# Tuning a minibinder against a Nocardia carboxylesterase

The target is a carboxylesterase family protein from Nocardia vermiculata.

Target sequence: MFPLVAYGTPLVPVEPSSAFAARQQSDIALLQGNTLDEHAEFTVAAFPEPITADRYSAILRTAFGDAADLVEQRYPVNAFTSPTAAASRVFSDRDWICGSWRSGRDHAERAPTYAYTFTDPTAPTPGGNPVPALLQPATVHGSETYFLFDFPDGPALTTAQGSLAEQLVGYWTRFIRTGNPNGDSAPTWPRLDASDLALSLEPDAIEPFNMRTTHHCDLWDR

Starting binder sequence: GNGDFFSEEEIEKLTIALARRLFGDDITEEEIEEIVKEVLEKIKDENYKPPVKIVMPSFKPYSRQITIIQQTVKEFFIKKKNS

Folding the sequences together gives this model.
């Protein structure tokens, strides 16, 4: 039977164990986040050659139709090192970060929620491939991996990156122990709530920021 | 649900890598084996519910597993630091 009535009939709308498990997950503390340029590698795969500002405008019109002018106003090509980097940021916000913002805000109605954006354009990439010049500076998908995991054959971190890694380990450890990442004189990580504050995880620059406005989630929250 | 699974070899590698980040050289091979065993037992227990949730996009299909790995290693670290 399909979703309208079969399993969810008026008399047996949800199995008790399923409802209990779902409620338990939504009631526990959440730590989540993204890298700044989540979509970077997919953008270069789609547009491997340099593109013009006119091509960027055309890409936006194809993707967003009537909204394209507003998107271009929010992501003007001259604010980026290349039109490819601009497109990467548009799709990083639309396809990744603002989804995380929406799910985080919804979860925050029931349980403590902490959001981050990881920003280190010099972070070692998970695949070991250098960030393409068209995208630089960029903090690509998975870049926080080596800050939390020290693989035997993994890359070395710089001194500043090592200090950030120690802070990340501290935040995650406190969060796991207590449901709250704060403590030990670390920069304050605000709870995600109606103020939309999250934490920017950057070498030498850990600070709160407005996740919704920084990533233009008013455009993407539909 | 959170449907995809790391292989046992991948779970072991992630567990060791996190333990190295937390302990450096201060953890024995026997302690690492104990942590890996506990992680695998928790992952295989369909009824085990981690007390928190961690979502990182690189691990999103594996969010339950990655939470269990991080939780188990860090609980061991906290216990060892306090003993």
């Amino acid at each position: 039977m399909f979703p309208l009535v079969a399993y969810g009939t008026p008399l047996v709308p949800v199995e008790p164990s399923s409802a209990f498990a779902a409620r338990q997950q939504s009631d526990i503390a959440l730590l989540q986040g993204n890298t700044l340029d989540e979509h970077a590698e997919f953008t270069v795969a789609a547009f491997p050659e340099p593109i013009t500002a006119d091509r960027y405008s055309a890409i936006l019109r194809t993707a967003f139709g009537d909204a394209a002018d507003l998107v271009e106003q929010r992501y003007p090509v001259n604010a980026f090192t290349s039109p490819t980097a601009a497109a990467s940021r548009v799709f990083s916000d639309r396809d990744w970060i603002c989804g995380s913002w929406r799910s985080g805000r919804d979860h925050a109605e029931r349980a403590p929620t902490y959001a981050y954006t990881f920003t280190d354009p010099t972070a070692p990439t998970p695949g070991g491939n250098p960030v393409p010049a068209l995208l630089q500076p960029a903090t690509v998908h998975g870049s926080e991996t080596y800050f939390l995991f020290d693989f035997p054959d993994g890359p070395a971190l710089t001194t500043a990156q090592g200090s950030l890694a120690e802070q990340l380990v501290g935040y995650w450890t406190r969060f796991i122990r207590t449901g709250n990442p704060n403590g030990d004189s670390a920069p304050t990580w605000p709870r995600l709530d109606a103020s939309d504050l999250a934490l920017s995880l950057e070498p030498d620059a850990i600070e709160p920021f407005n996740m919704r406005t920084t990533h233009h989630c008013d455009l993407w929250d539909r | 649900g959170n449907g995809d699974f790391f292989s046992e070899e991948e779970i072991e590698k992630l567990t060791i890598a996190l333990a190295r980040r937390l302990f450096g050289d201060d953890i024995t091979e026997e302690e690492i084996e104990e942590i890996v065993k506990e992680v695998l037992e928790k992952i295989k227990d369909e009824n085990y519910k981690p007390p928190v949730k961690i979502v990182m996009p690189s691990f999103k299909p594996y969010s339950r597993q990655i939470t269990i790995i991080q939780q188990t290693v860090k609980e061991f670290f906290i216990k060892k630091k306090n003993s």

All structures and binding outcomes here are computed predictions, and none has been measured.

## The first helix and the loops around the strand

If we introduce K13R+P51K, should we expect the binder to improve? Yes, improvement is expected. In the binder's first helix, K13 only grazes target F151, whereas R13 rests against it and forms a salt bridge with D153. Loop position 51 keeps a faint touch on target I28, and binder Q70 loses its hydrogen bond to target W172. This step cannot separate the substitutions. Both enter the template, the best design so far, on which each new step builds.

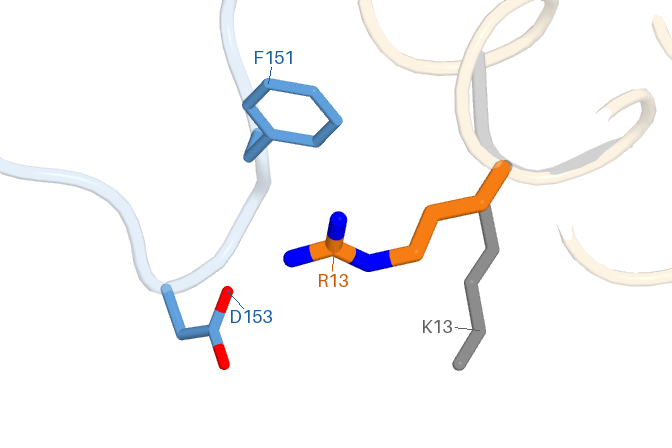
K13R beside target F151 and D153, with the old side chain gray, the new one orange and target residues blue. In every panel, a dashed line is a polar contact in that particular model; the description keeps to bonds found in a majority of the models.

Is binding impaired by K60Y? No, it is predicted to be preserved. This loop residue trades contact with target P16 for A19, and small additions elsewhere bring no clear benefit. The template keeps K60.

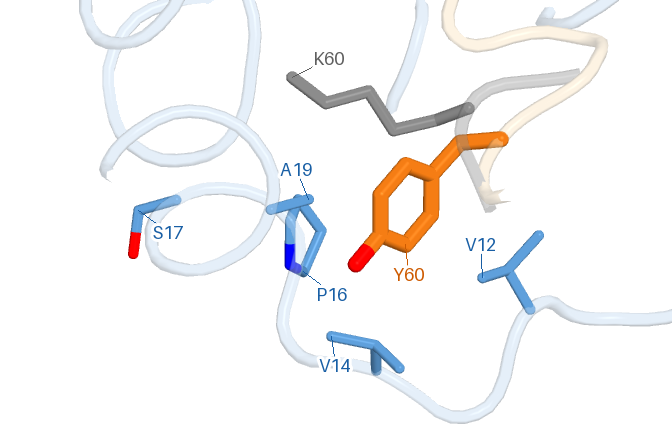
K60Y near target P16, S17 and A19.

Does the P50A+K51F+V52R+I54A variant hold onto the target as well as the template? No, it is predicted to hold on far less well and is dropped. Binder V52 and I54 had covered target F175 and I176. Adding charge and removing bulk plausibly spoils that hydrophobic fit, but the variant cannot be placed reliably, so its contacts are unknown.

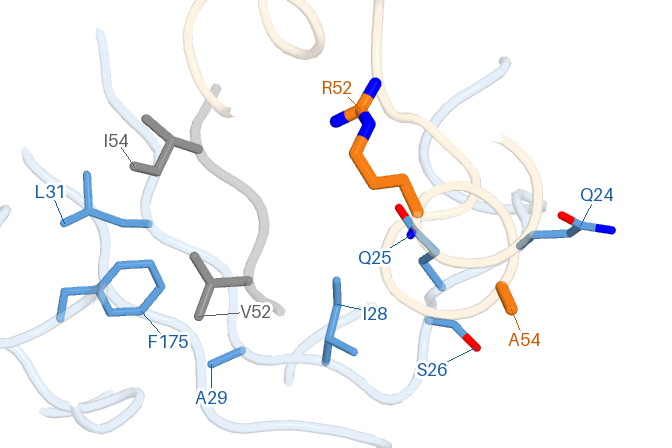
V52R and I54A laid onto the template's pose, near target I28, L31 and F175.

Good or bad for binding: P57Q? Good, by prediction. Just past the binder's strand, Q57 retains proline's contacts with target N34, E38 and W96 and adds a backbone hydrogen bond to G33. Proline lacks a backbone NH, so replacing it probably extends the pairing between binder and target strands. Binder S58 also gains a hydrogen bond to target E144. Q57 joins the template.

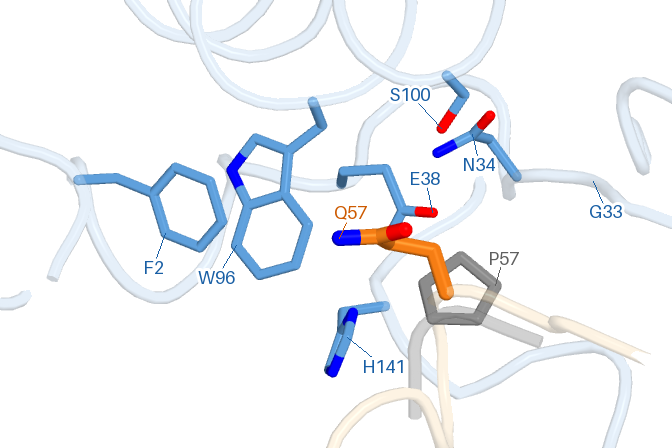
P57Q among target G33, N34, E38 and W96.

Does K53I+K60Y help, hurt or leave binding alone? It is computed to be neutral. I53 keeps the backbone bonds to target A29 and L31 and spreads onto F20, A21 and Q24. Y60 reaches target P13 and E15, where lysine had no steady partner. More contact does not ensure improvement, and the template stands.

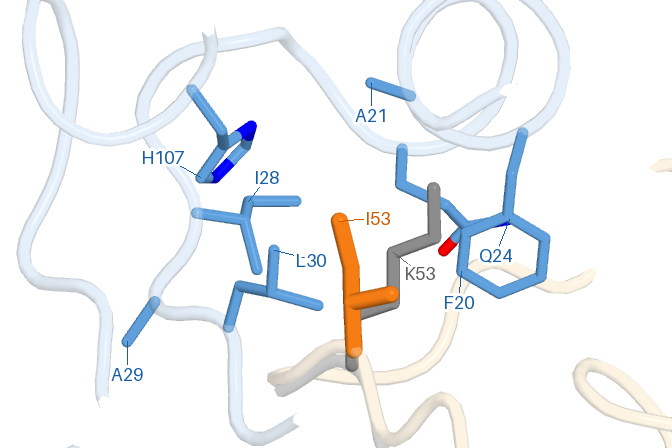
K53I beside target F20, Q24, I28 and L30.

Should we expect I54Q+V55N+I66V+I78V to improve the binder? No, expect a steep decline, with no dependable bound structure. Binder I54 had lain against target L31, F175 and I176, and V55 against L30. Polar amides probably suit these greasy surfaces poorly, though shortening I66 and I78, near target F149 and R177, may contribute. None is kept.

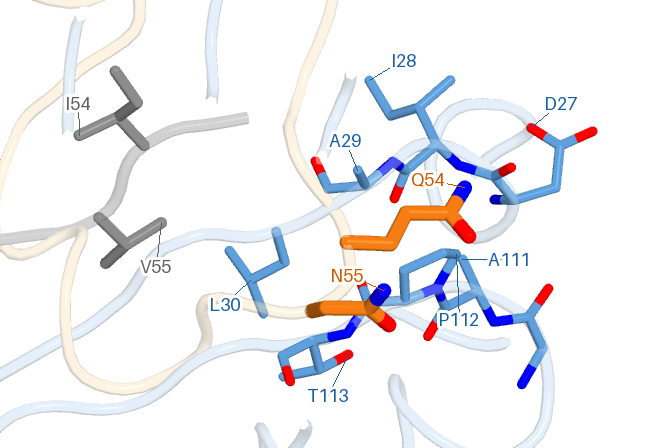
V55N and I54Q laid onto the template's pose, near target I28, A29 and L30.

## The helices and the target surface around D150

Is binding impaired by L14F+A17E+R21S+K51R? Yes, severely in the prediction, so the template stays. Binder R21 had hydrogen-bonded to the backbone of target Y146 and F147, while S21 merely brushes D150. E17 loses alanine's backbone bond to target D150, perhaps through crowding or charge repulsion. The binder shifts, and its R20 also lets go of D150. F14 still meets target F149 and F151, and R51 gains a bond to the target's I176 backbone.

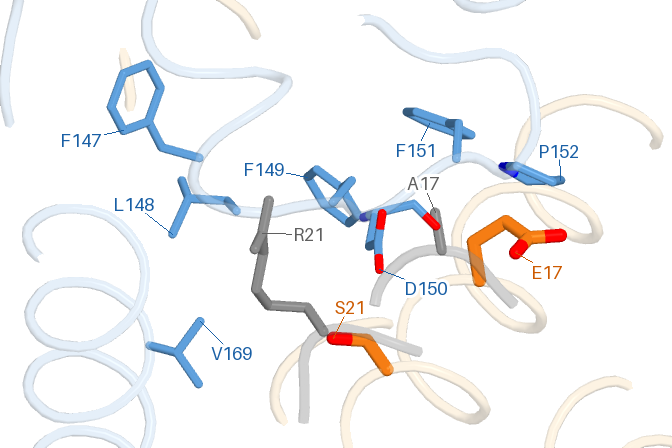
R21S and A17E near target F147, F149, D150 and F151.

Does L14F+R21Q+P50L+F59R hold on as well as the template? No, its modelled hold is weaker, and it is set aside. Q21 touches target D150 and V169 but lacks arginine's backbone bonds. R59 gives up phenylalanine's contact with target F149, another plausible cost. In the shifted pose, F14 keeps its partners and the L50 backbone bonds to target Q25.

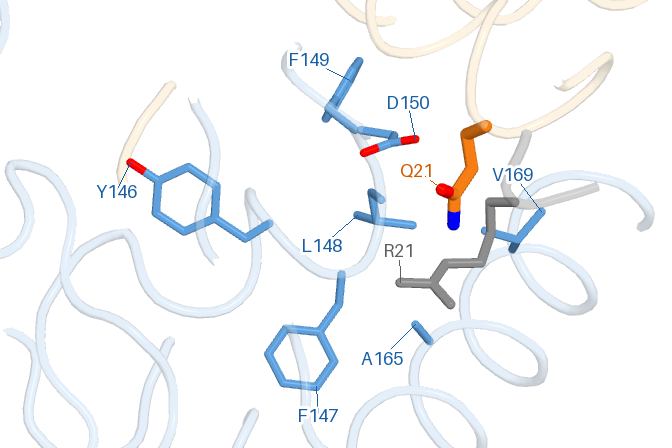
R21Q near target Y146, F147, D150 and V169.

Good or bad for binding: R21V+K74G? Neither, by prediction, and the template is unchanged. V21 loses the backbone bonds but lies against target L148, F149 and D150. G74 gives up most of lysine's contact with the target's W172 helix, while the binder shifts and brings its L22 and F77 onto T173. These new contacts may compensate, so R21 appears replaceable in some settings.

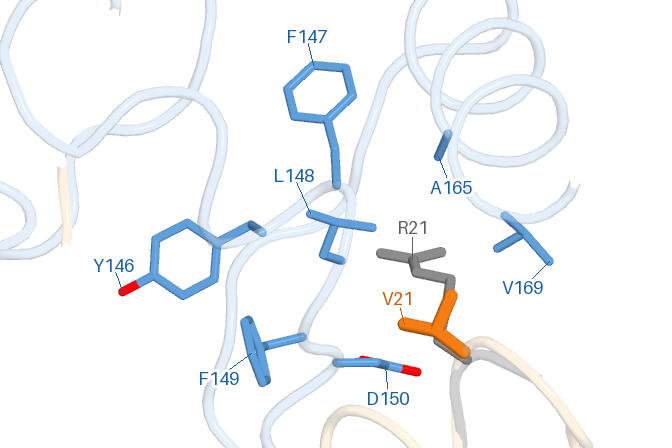
R21V near target L148, F149 and D150.

How does the reversal R13K rate: helpful, harmful or neutral? Neutral, as computed. The salt bridge to target D153 disappears and contact with F151 fades at no clear cost. The first step's gain may therefore owe more to P51K, although its contacts do not explain why. The template retains R13.

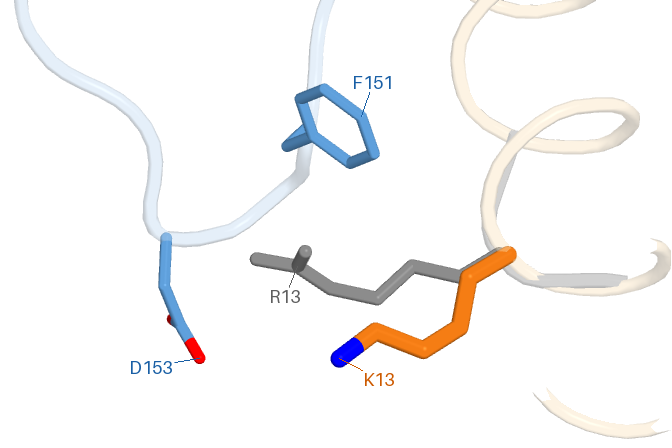
R13K beside target F151 and D153.

If we introduce L14V+R21I+V52T+I54M, should the binder improve? No, expect a large decline. I21 lacks the bonds to target Y146 and F147, M54 exchanges target L31 for W172, and the pose moves. V14 and T52 keep their partners, but a smaller and a more polar side chain may fit them less well. Since the step with V21 is tolerated, losing arginine is an incomplete explanation. The variant is discarded.

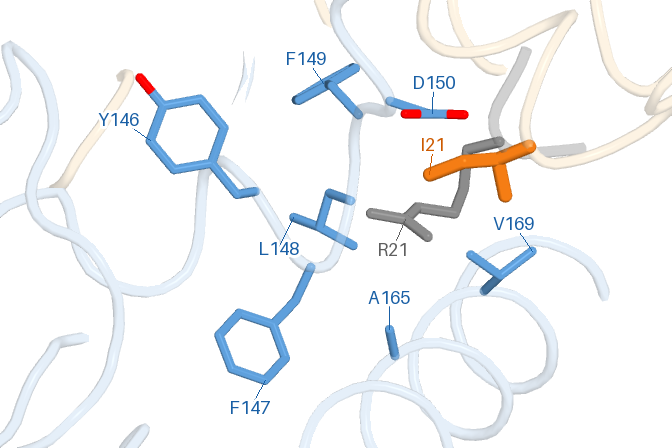
R21I near target Y146, F147, L148 and V169.

## The hydrophobic patches and the interface rim

Is binding impaired by L22V+K49R+K53I+K74F? Not at all; it is predicted to be enhanced. F74 keeps lysine's contacts with target W172, T173 and I176 and adds V169, which V22 now meets more firmly than leucine did. I53 adds target F20 and Q24, while R49 leaves Q25 as the binder shifts. Better hydrophobic coverage is a likely reason, but no single substitution can take the credit. All four enter the template.

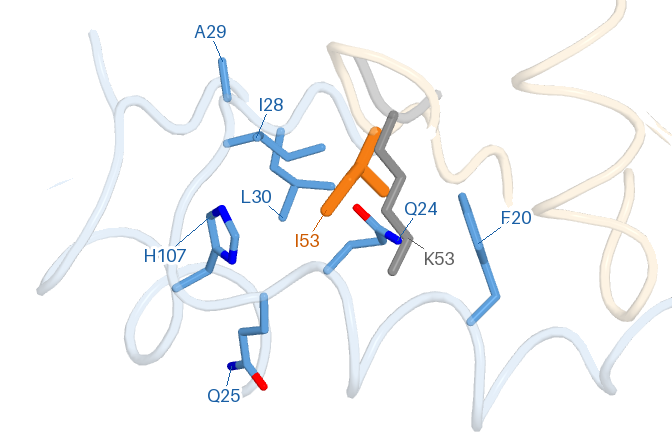
K53I among target F20, Q24, I28 and L30.

Does the G1Y+P50H variant still hold on as well? Yes, just as well in the model, though the pose shifts. Binder position 1 has no lasting contact either way, and H50 swaps proline's contact with target F20 for a light touch on I28. Neither is adopted.

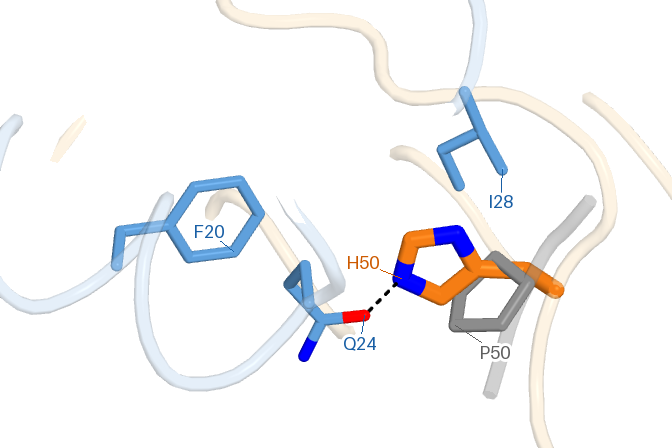
P50H near target F20, Q24 and I28.

Good or bad for binding: E9Q+R20H+V55I+Q57R? Neither is expected, so the template remains. H20 loses the salt bridge and hydrogen bond to target D150, while R57 keeps the backbone bond to target G33 and adds a hydrogen bond to S100. These effects may cancel, or both may be small. I55 preserves the strand pairing, and position 9 stays off the interface.

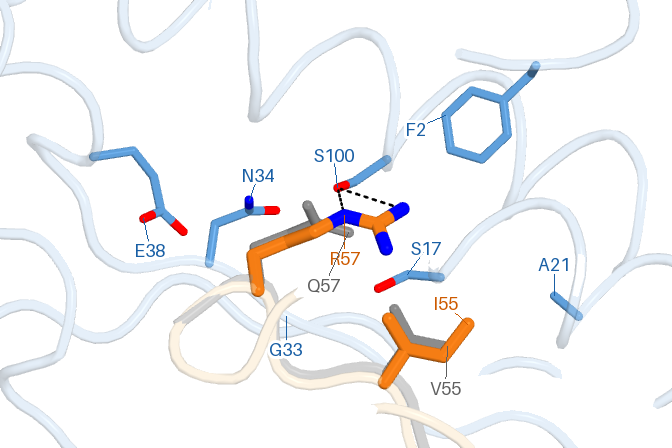
Q57R and V55I near target G33, N34 and S100.

Does F5M+E9Q help, hurt or make no difference? It makes no meaningful predicted difference. M5 loses phenylalanine's contact with target V14, suggesting that this contact matters little, and Q9 again finds no steady partner. Neither is carried forward.

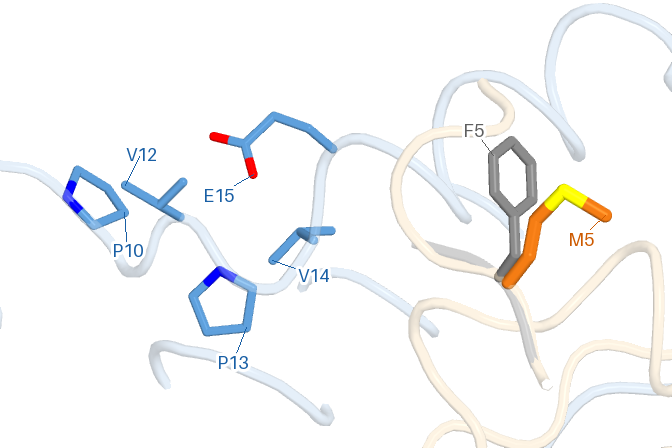
F5M near target V12, P13 and V14.

## The whole interface

The best design is the template made by L22V+K49R+K53I+K74F, which also carries K13R, P51K and P57Q. It is predicted to bind far better than the starting design, with a confidently modelled interface.

Final binder sequence: GNGDFFSEEEIERLTIALARRVFGDDITEEEIEEIVKEVLEKIKDENYRPKVIIVMQSFKPYSRQITIIQQTVFEFFIKKKNS

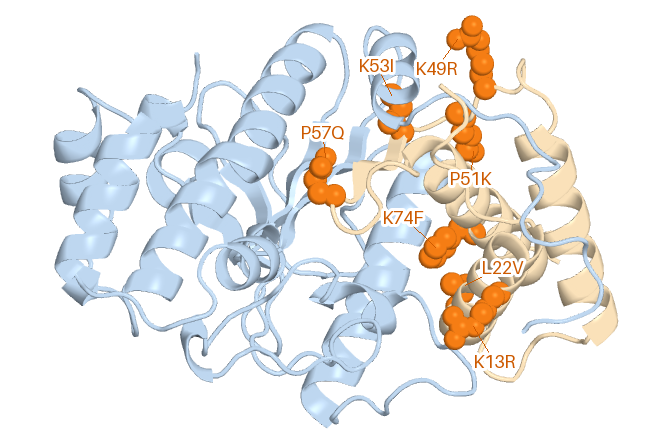
The final complex, with the target pale blue, the binder pale orange and side chains that differ from the start as orange spheres.

What does this target want from a binder? The predictions favor a strand whose backbone pairs with target A29, L31 and G33 through binder positions 53, 55 and 57. Glutamine in place of proline at 57 is the only gain isolated to one substitution, and arginine keeps the same backbone bond.

They also favor hydrophobic side chains around that strand: V52 and I54 toward target F175, and valine or isoleucine at 55 toward L30. Binder I53 near target F20, with V22 and F74 by the target's W172 helix, is favored as part of a group.

In the first helix, the best designs keep L14 and a small A17 against target F149 and F151, with loop residue F59 also covering F149. Binder R21 bonds to the target backbone, yet valine is tolerated alongside K74G. Every losing step that changes R21 also changes L14, so their roles remain entangled. The salt bridge from binder R13 appears optional, as perhaps does that from R20.

The predictions argue against making positions 52, 54 and 55 polar or charged, shrinking I54, or placing an acid beside target D150, though each warning comes from substitutions made in combination.